The target was a DivIVA domain-containing protein from Agrococcus.

Target sequence: MLTADDVISARFATTRFGPGYDMDAVDDFLDRVARTLRAYAEHDGDGIELLAADIPAQRFSVTTFREGYAQLEVDDFLDRAETALRALEAAALRGPAGA

Starting antibody Fv, numbered sequentially along each chain: VH: QVQLVQSGAEVKKPGASVKVSCKAFGYTLTFGLMHWVRQAPGQGLEWVGWIFLKGDRTNYAQKFQGRVTMTRDTSISTAYMELSRLRSDDTAVYYCARTDLLDPNREIWGQGTMVTVSS VL: DIQMTQSPSSVSASVGDRVTIACRASESIDDFLNWYQQRPGKAPQLLIYAASNLVSGVPSRFSGSGSGTDFTLTINSLQPEDFATYYCQQYDGFTLTFGGGTKLEIK

Structure prediction before any mutation:
Amino acid sequence: MLTADDVISARFATTRFGPGYDMDAVDDFLDRVARTLRAYAEHDGDGIELLAADIPAQRFSVTTFREGYAQLEVDDFLDRAETALRALEAAALRGPAGA
Amino acid sequence: QVQLVQSGAEVKKPGASVKVSCKAFGYTLTFGLMHWVRQAPGQGLEWVGWIFLKGDRTNYAQKFQGRVTMTRDTSISTAYMELSRLRSDDTAVYYCARTDLLDPNREIWGQGTMVTVSS
Amino acid sequence: DIQMTQSPSSVSASVGDRVTIACRASESIDDFLNWYQQRPGKAPQLLIYAASNLVSGVPSRFSGSGSGTDFTLTINSLQPEDFATYYCQQYDGFTLTFGGGTKLEIK
């Protein structure tokens, strides 16, 4: 399953002179994904910043006159992140074990 | 220690809107889900929707889509539910309830707000 | 939407009795089911989550069971403070639906 460290280590091809996703916007969103994955790993409900449904709802501006991230690579990575968050949400709904 | 205190009772005419507030005391309203649940006199509980308090995502029951808006203002630790185009069958007590995504023992309910809609 | 059917709608029982309340979901909800108690004039309180787990401080005379579509709440050795209405509530997928409620009257 995708981890916070996987998100922090993620790298995407960049577009030199063609359209891509705004790199700052993607980086900021992925930081929220990483912090959320870490919050689940540390059992810290207060640190959860995103729901899985926020991932397909996220929109990034597309660069026209500057370098951006390759859209397909970002989209594929975010699909993995959504899958991980949905699995964590389902496990959380079952409640804490042995409480 | 921690409590949710809701705004006072409201009397409205059909076609009006109502905005109910839910203020948290004891810490900042910045995590979990805030649910809104209503109960018509002598009737059961009906879920209206929730807002994710860390972000802006909302999820409304299909019955209320297009008539309800849920918001929050973290600077004053207050969540709001606004219901528009009121009709007499919207007469109910409206509760706010905060849930923790990981710990059901942290669930807290407000005292309820009576909204009466009469011609 | 998932519909929750609760039975009976009301029950009268004596102190010390065992009471069982049933709840049925229109489709499988695994064990994503809560039980709430609502005393007259008060907000609901969560008793049981994930079908069978007691919330902290809930007396052990309360228990829940079931999975899939069929669920029960059982109260052993009914006490006077148990006079209330009980609601089941599914929360599969973060969309919530309550049952119609069961009013428990003590006689």

All structures and binding outcomes here were computed, and none was measured.

The first step changed light phenylalanine 32 to glutamine and light tyrosine 91 to tryptophan. Phe32 had rested against target Leu93 and Arg94, while Tyr91 touched that leucine and hydrogen-bonded to its backbone. The resulting complex was predicted to be tighter than the starting one. Both new side chains only grazed the leucine, so the contacts did not explain the gain. This variant became the parent sequence.

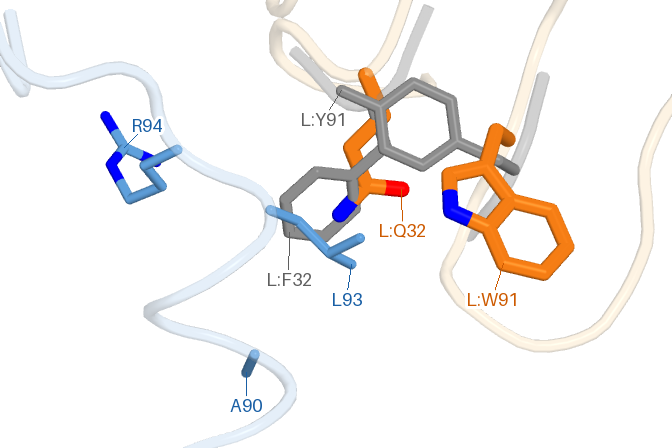
Light phenylalanine 32 to glutamine and tyrosine 91 to tryptophan, with old side chains gray, new ones orange, and target Ala90, Leu93 and Arg94 blue. Each close-up shows one of several predicted models, with close polar atoms joined by dashes; some don't hold up in repeat predictions, and the text doesn't count them.

Next came heavy arginine 57 to tyrosine and light tryptophan 91 to valine. Arg57 had touched target Leu51, hydrogen-bonded to the Ala53 backbone and formed a salt bridge with Asp54; Trp91 had skimmed target Leu93. The variant's modelled grip was looser, and the parent sequence was retained. Val91 sat against the leucine, but Tyr57 made neither polar bond, which was the likelier cost.

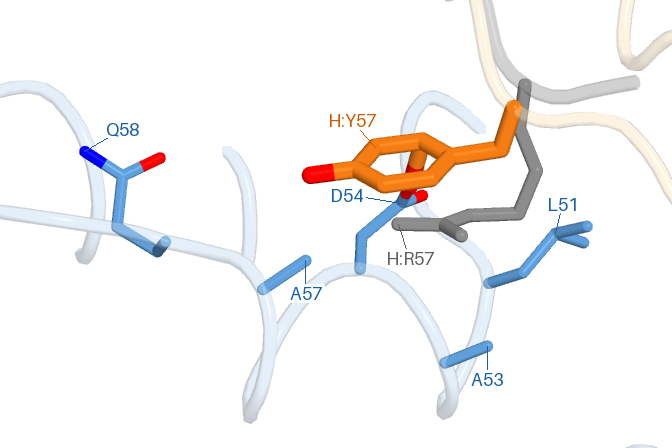
Heavy arginine 57 to tyrosine, near target Leu51, Ala53 and Asp54.

Heavy aspartate 100 to glutamine was paired with light glutamine 32 to methionine. Asp100 had lain near the like charge of target Asp46, and Gln32 had brushed target Leu93. Predicted affinity fell sharply, and both replacements were dropped. No reliable binding arrangement emerged to show which had done the harm.

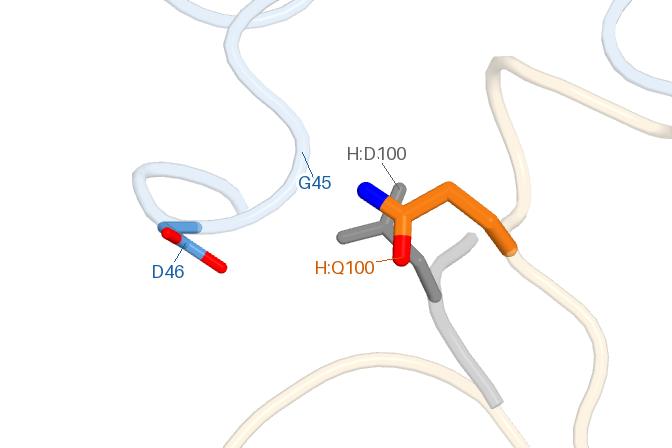
Heavy aspartate 100 to glutamine, near target Gly45 and Asp46.

The following step changed heavy lysine 54 to glycine and heavy arginine 57 to phenylalanine. Lys54 had leaned on target Glu49, while Arg57 held target Ala53 and Asp54. The complex was expected to be looser than with the parent sequence, which stood. The binder shifted, Gly54 scarcely reached the target, and Phe57 kept only the alanine contact. Losing the salt bridge probably hurt, although glycine may also have made the loop more flexible.

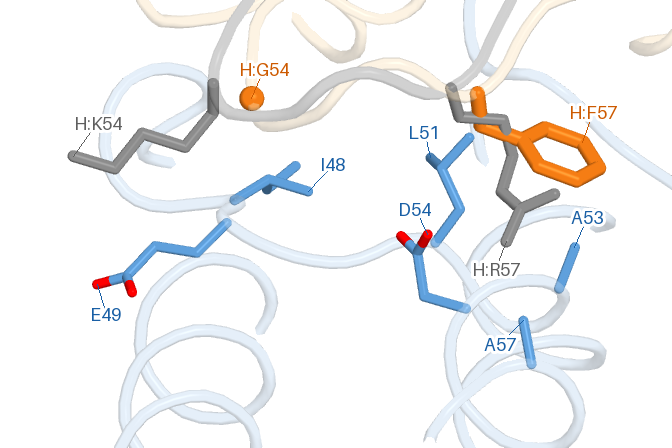
Heavy lysine 54 to glycine and arginine 57 to phenylalanine, near target Glu49, Ala53 and Asp54.

Heavy tryptophan 50 to tyrosine came with light asparagine 53 to leucine. Trp50 had contacted target Leu51, and Asn53 had grazed target Gly95 and Pro96. The computed grip loosened, and neither replacement was kept. In a shifted complex, Tyr50 still met target Leu51, whereas light Leu53 found no lasting partner. Either the smaller ring or the lost amide could have been responsible.

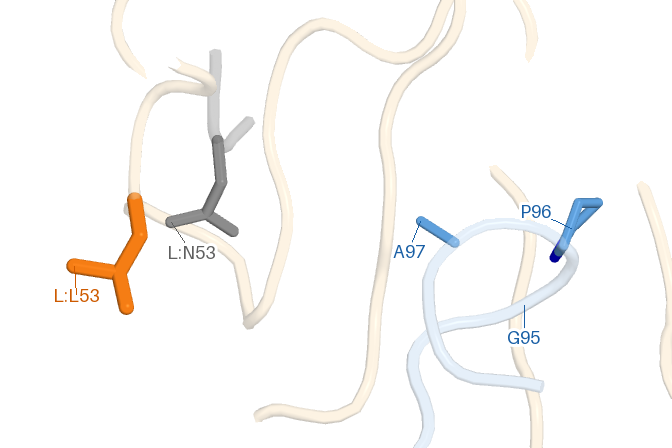
Light asparagine 53 to leucine, near target Gly95, Pro96 and Ala97.

Heavy aspartate 100 to asparagine, made alone, removed the negative charge beside target Asp46 with little change in shape. Predicted affinity dropped steeply, so the aspartate stayed. The binder could not be placed with confidence. The contacts did not explain why an apparently repulsive charge mattered; it may have supported the conformation of heavy CDR3.

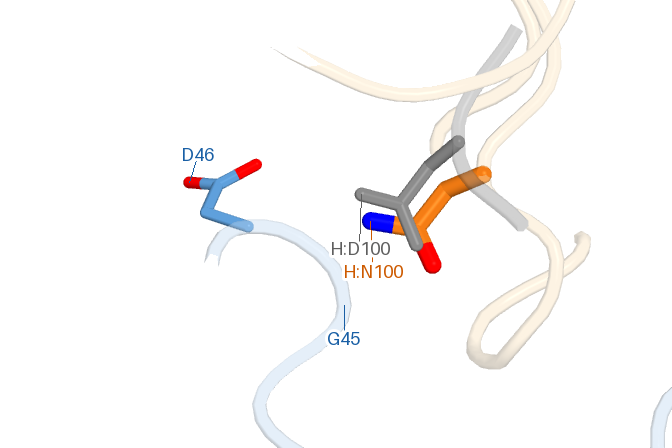
Heavy aspartate 100 to asparagine, near target Gly45 and Asp46.

The next step changed heavy phenylalanine 31 to tyrosine and heavy arginine 57 to histidine. Phe31 had touched target Asp46, and Arg57 had bonded to target Ala53 and Asp54. The complex was predicted to be tighter, and both replacements entered the parent sequence. Tyr31 additionally reached target Gly45, and His57 hydrogen-bonded to target Asp54. Around target Asp46, heavy Lys54 gained a hydrogen bond to its backbone, heavy Asp100 was no longer close, and heavy Arg106 lost its salt bridge. Histidine plausibly preserved enough polar contact, but neither replacement could be credited alone.

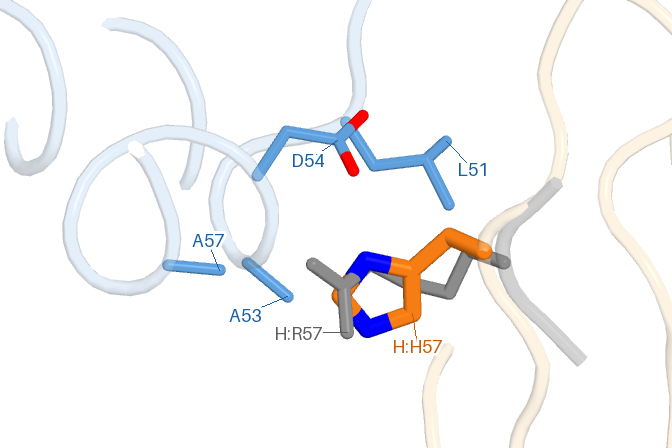
Heavy arginine 57 to histidine, near target Leu51, Ala53 and Asp54.

Heavy histidine 57 to lysine was combined with light tryptophan 91 to tyrosine. His57 had bonded to target Asp54, and Trp91 had by then settled against target Leu93. The modelled grip was much looser, and the pair was discarded. Tyr91 recovered its backbone hydrogen bond, but Lys57, despite its charge, did not engage the aspartate. This suggested that the geometry of the polar group mattered, though the tyrosine may have shared the blame.

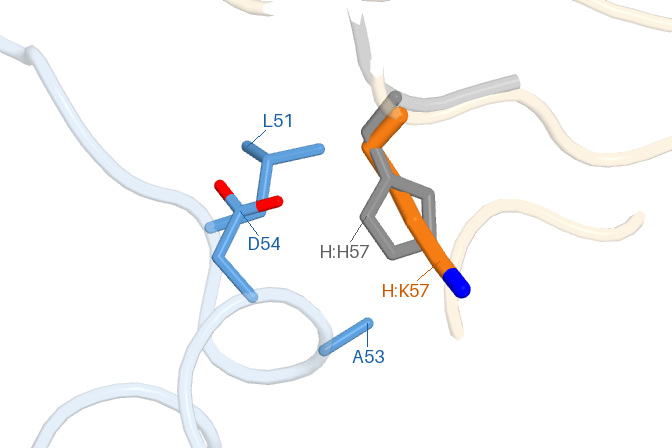
Heavy histidine 57 to lysine, near target Leu51, Ala53 and Asp54.

Then came heavy leucine 101 to glutamate and light aspartate 92 to leucine. Leu101 had rested on target Ile48, while Asp92 hardly reached target Leu93. Expected affinity fell greatly, leaving the parent sequence unchanged. No dependable structure of the complex resulted. A charge facing hydrophobic isoleucine was a plausible cause, since burying a carboxylate strips away its water.

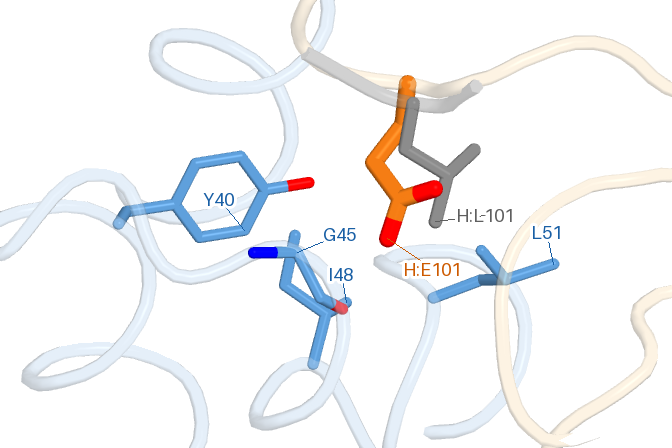
Heavy leucine 101 to glutamate, overlaid on the parent complex near target Tyr40, Ile48 and Leu51.

Another step changed heavy phenylalanine 52 to tryptophan and heavy leucine 102 to phenylalanine. Phe52 had covered target Glu49, Leu50 and Leu51, and Leu102 had nestled among target Tyr40, His43, Asp44, Gly45 and Ile48. The computed complex was far looser and was set aside. Both larger residues kept most or all of those neighbors, but Phe102 lost target Asp44, and heavy Leu101 moved from target Ile48 to Ala92. The added bulk may have disturbed a close fit.

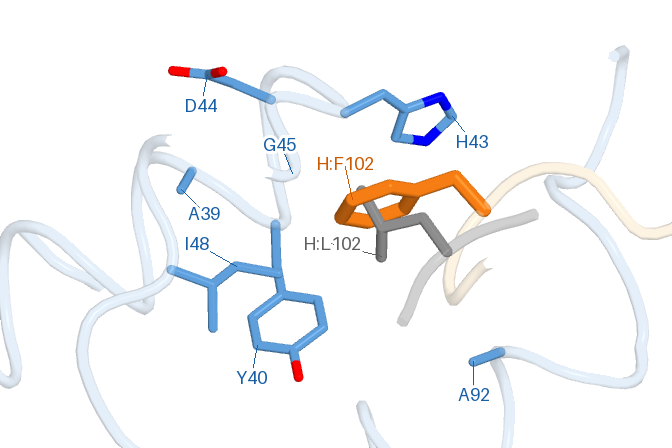
Heavy leucine 102 to phenylalanine, near target Tyr40, His43, Asp44 and Ile48.

Heavy leucine 101 to tryptophan and light aspartate 92 to valine altered the residues that touched target Ile48 and grazed target Leu93, respectively. The predicted grip was much weaker, and neither was carried forward. Trp101 hydrogen-bonded to target Tyr40 and spread across Ile48, Leu51, Ala92 and Leu93, while Val92 had no stable partner and light Gln32 lost target Leu93. Perhaps the large ring crowded the site, or the aspartate, removed alongside both replacements of Leu101, mattered indirectly.

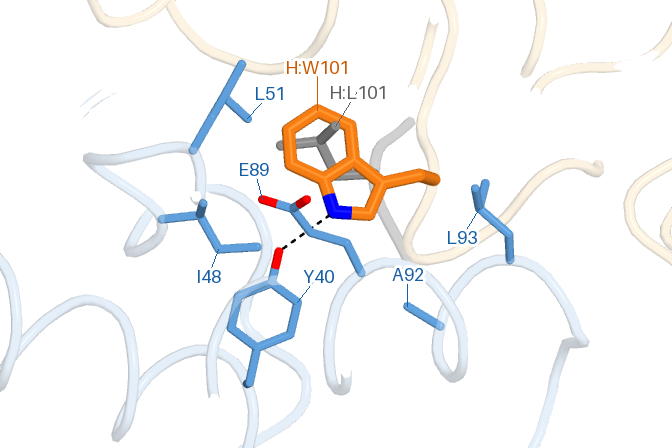
Heavy leucine 101 to tryptophan, near target Tyr40, Ile48, Leu51 and Leu93.

Heavy lysine 54 to aspartate accompanied light alanine 50 to tryptophan. Lys54 had hydrogen-bonded to the backbone of target Asp46, and Ala50 had abutted target Arg94. Modelled affinity fell sharply, and the parent sequence stood. The binder's position was too uncertain to assign contacts. Aspartate may have been repelled by the acidic target loop, or tryptophan may have lacked room.

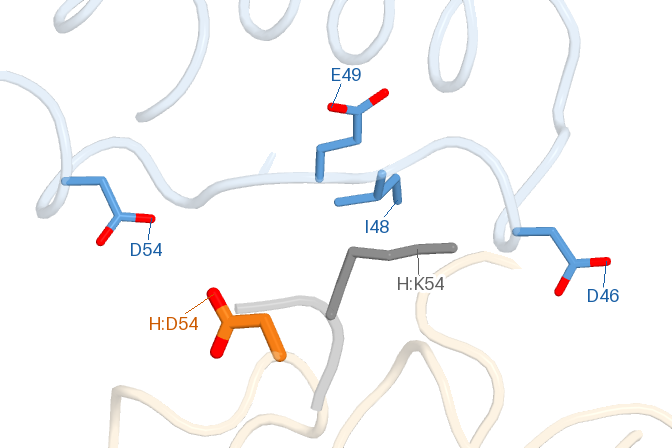
Heavy lysine 54 to aspartate, near target Asp46, Glu49 and Asp54.

Heavy tyrosine 31 to serine, made alone, removed a ring that had lain against target Gly45 and Asp46. The complex was predicted to be tighter, and serine joined the parent sequence. Ser31 hydrogen-bonded to target Asp46, which also gained a salt bridge from heavy Arg98, although heavy Lys54 lost its bond there. A short side chain with a hydroxyl apparently suited this carboxylate better than an aromatic ring did.

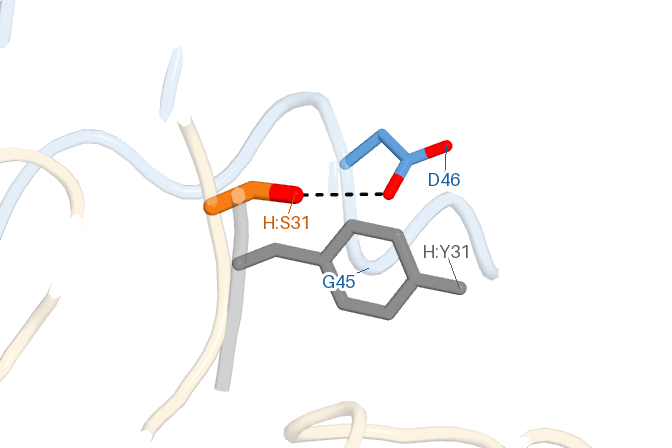
Heavy tyrosine 31 to serine, near target Gly45 and Asp46.

The next step changed heavy threonine 30 to asparagine and heavy histidine 57 to arginine. Thr30 had made no persistent contact, while His57 touched target Leu51 and Ala53 and hydrogen-bonded to Asp54. The computed grip tightened, and both replacements were kept. Asn30 also lacked a regular partner, but Arg57 restored the hydrogen bond to the target Ala53 backbone and the salt bridge with Asp54. These bonds offered a likely explanation, though the two replacements were not separated.

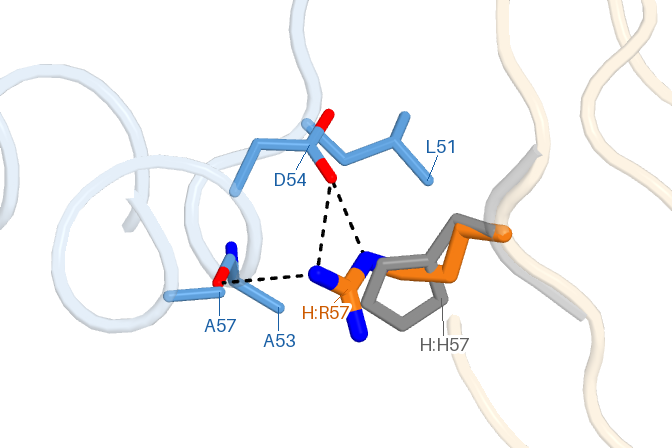
Heavy histidine 57 to arginine, near target Leu51, Ala53 and Asp54.

Heavy serine 31 to phenylalanine and heavy arginine 57 to tyrosine then changed partners of target Asp46 and Asp54, respectively. Predicted affinity fell steeply, and both were rejected. The binder shifted, neither ring stayed in touch with the target, and heavy Arg98 lost its salt bridge. The variant had probably given up polar anchors on both aspartates.

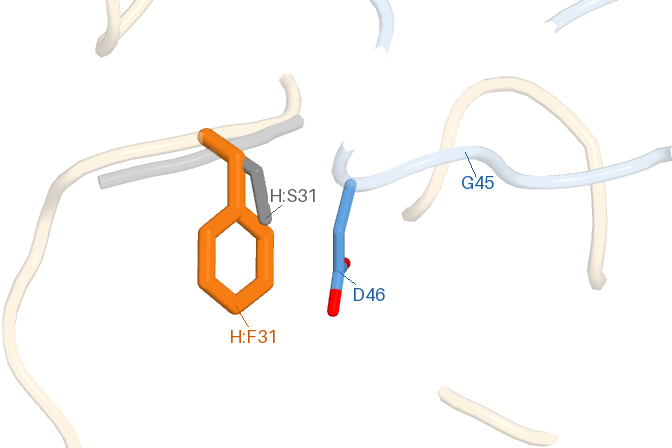
Heavy serine 31 to phenylalanine, near target Gly45 and Asp46.

Heavy tyrosine 27 to lysine changed a residue that had hydrogen-bonded to target Asp46. The complex was expected to be about as tight as with the parent sequence, which was retained. Lys27 only brushed the aspartate; general charge attraction may have offset the lost bond.

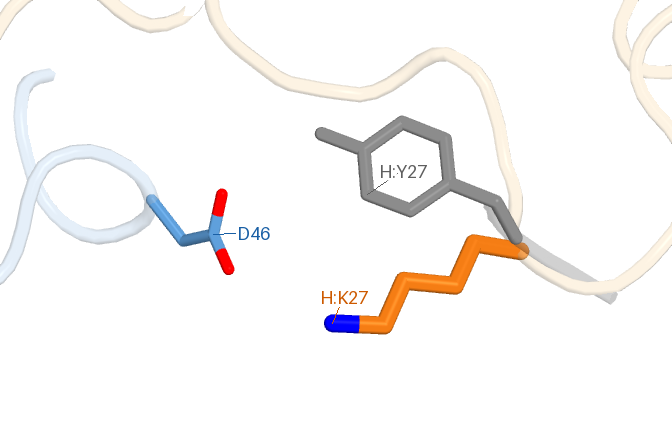
Heavy tyrosine 27 to lysine, near target Asp46.

The best design was predicted to bind far better than the starting antibody. It carried heavy threonine 30 to asparagine, heavy phenylalanine 31 to serine, light phenylalanine 32 to glutamine and light tyrosine 91 to tryptophan.

Final sequence: VH: QVQLVQSGAEVKKPGASVKVSCKAFGYTLNSGLMHWVRQAPGQGLEWVGWIFLKGDRTNYAQKFQGRVTMTRDTSISTAYMELSRLRSDDTAVYYCARTDLLDPNREIWGQGTMVTVSS VL: DIQMTQSPSSVSASVGDRVTIACRASESIDDQLNWYQQRPGKAPQLLIYAASNLVSGVPSRFSGSGSGTDFTLTINSLQPEDFATYYCQQWDGFTLTFGGGTKLEIK

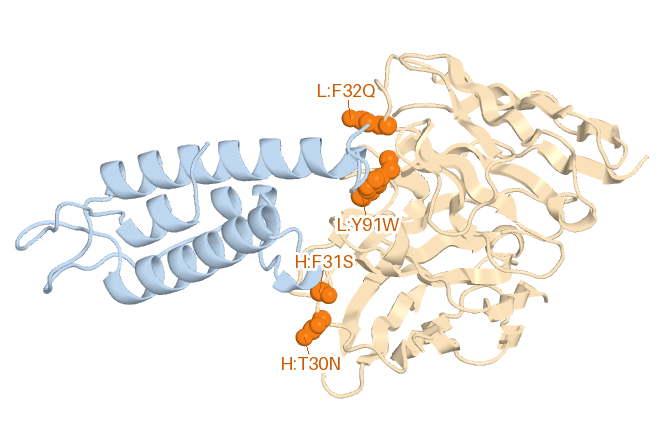
The whole final complex, with the target pale blue, the binder pale orange and side chains that differ from the start as orange spheres.

Overall, the predictions favored polar partners for the target's aspartates around a closely fitted hydrophobic center. Target Asp46 was best served by a small hydrogen-bond donor at heavy 31, supported by heavy Tyr27, Arg98 and Arg106, with lysine tolerated at 27. Target Asp54 favored a side chain at heavy 57 that bonded to it, arginine or histidine, over lysine, phenylalanine or tyrosine. Heavy Trp50 and Phe52 covered target Leu51, and medium-sized aliphatic residues at heavy 101 and 102 met target Ile48. Light Asp31 paired with target Arg94, while light Gln32, Tyr49, Ala50 and Asn53 lined the target from Leu93 to Ala97.

The predictions argued most directly against neutralizing heavy Asp100, despite its like-charged neighbor. On the weaker evidence of paired replacements, they also disfavored acids at heavy 54 or 101, extra bulk at heavy 52, 101 or 102 or light 50, and hydrophobic substitutes for light Asp92.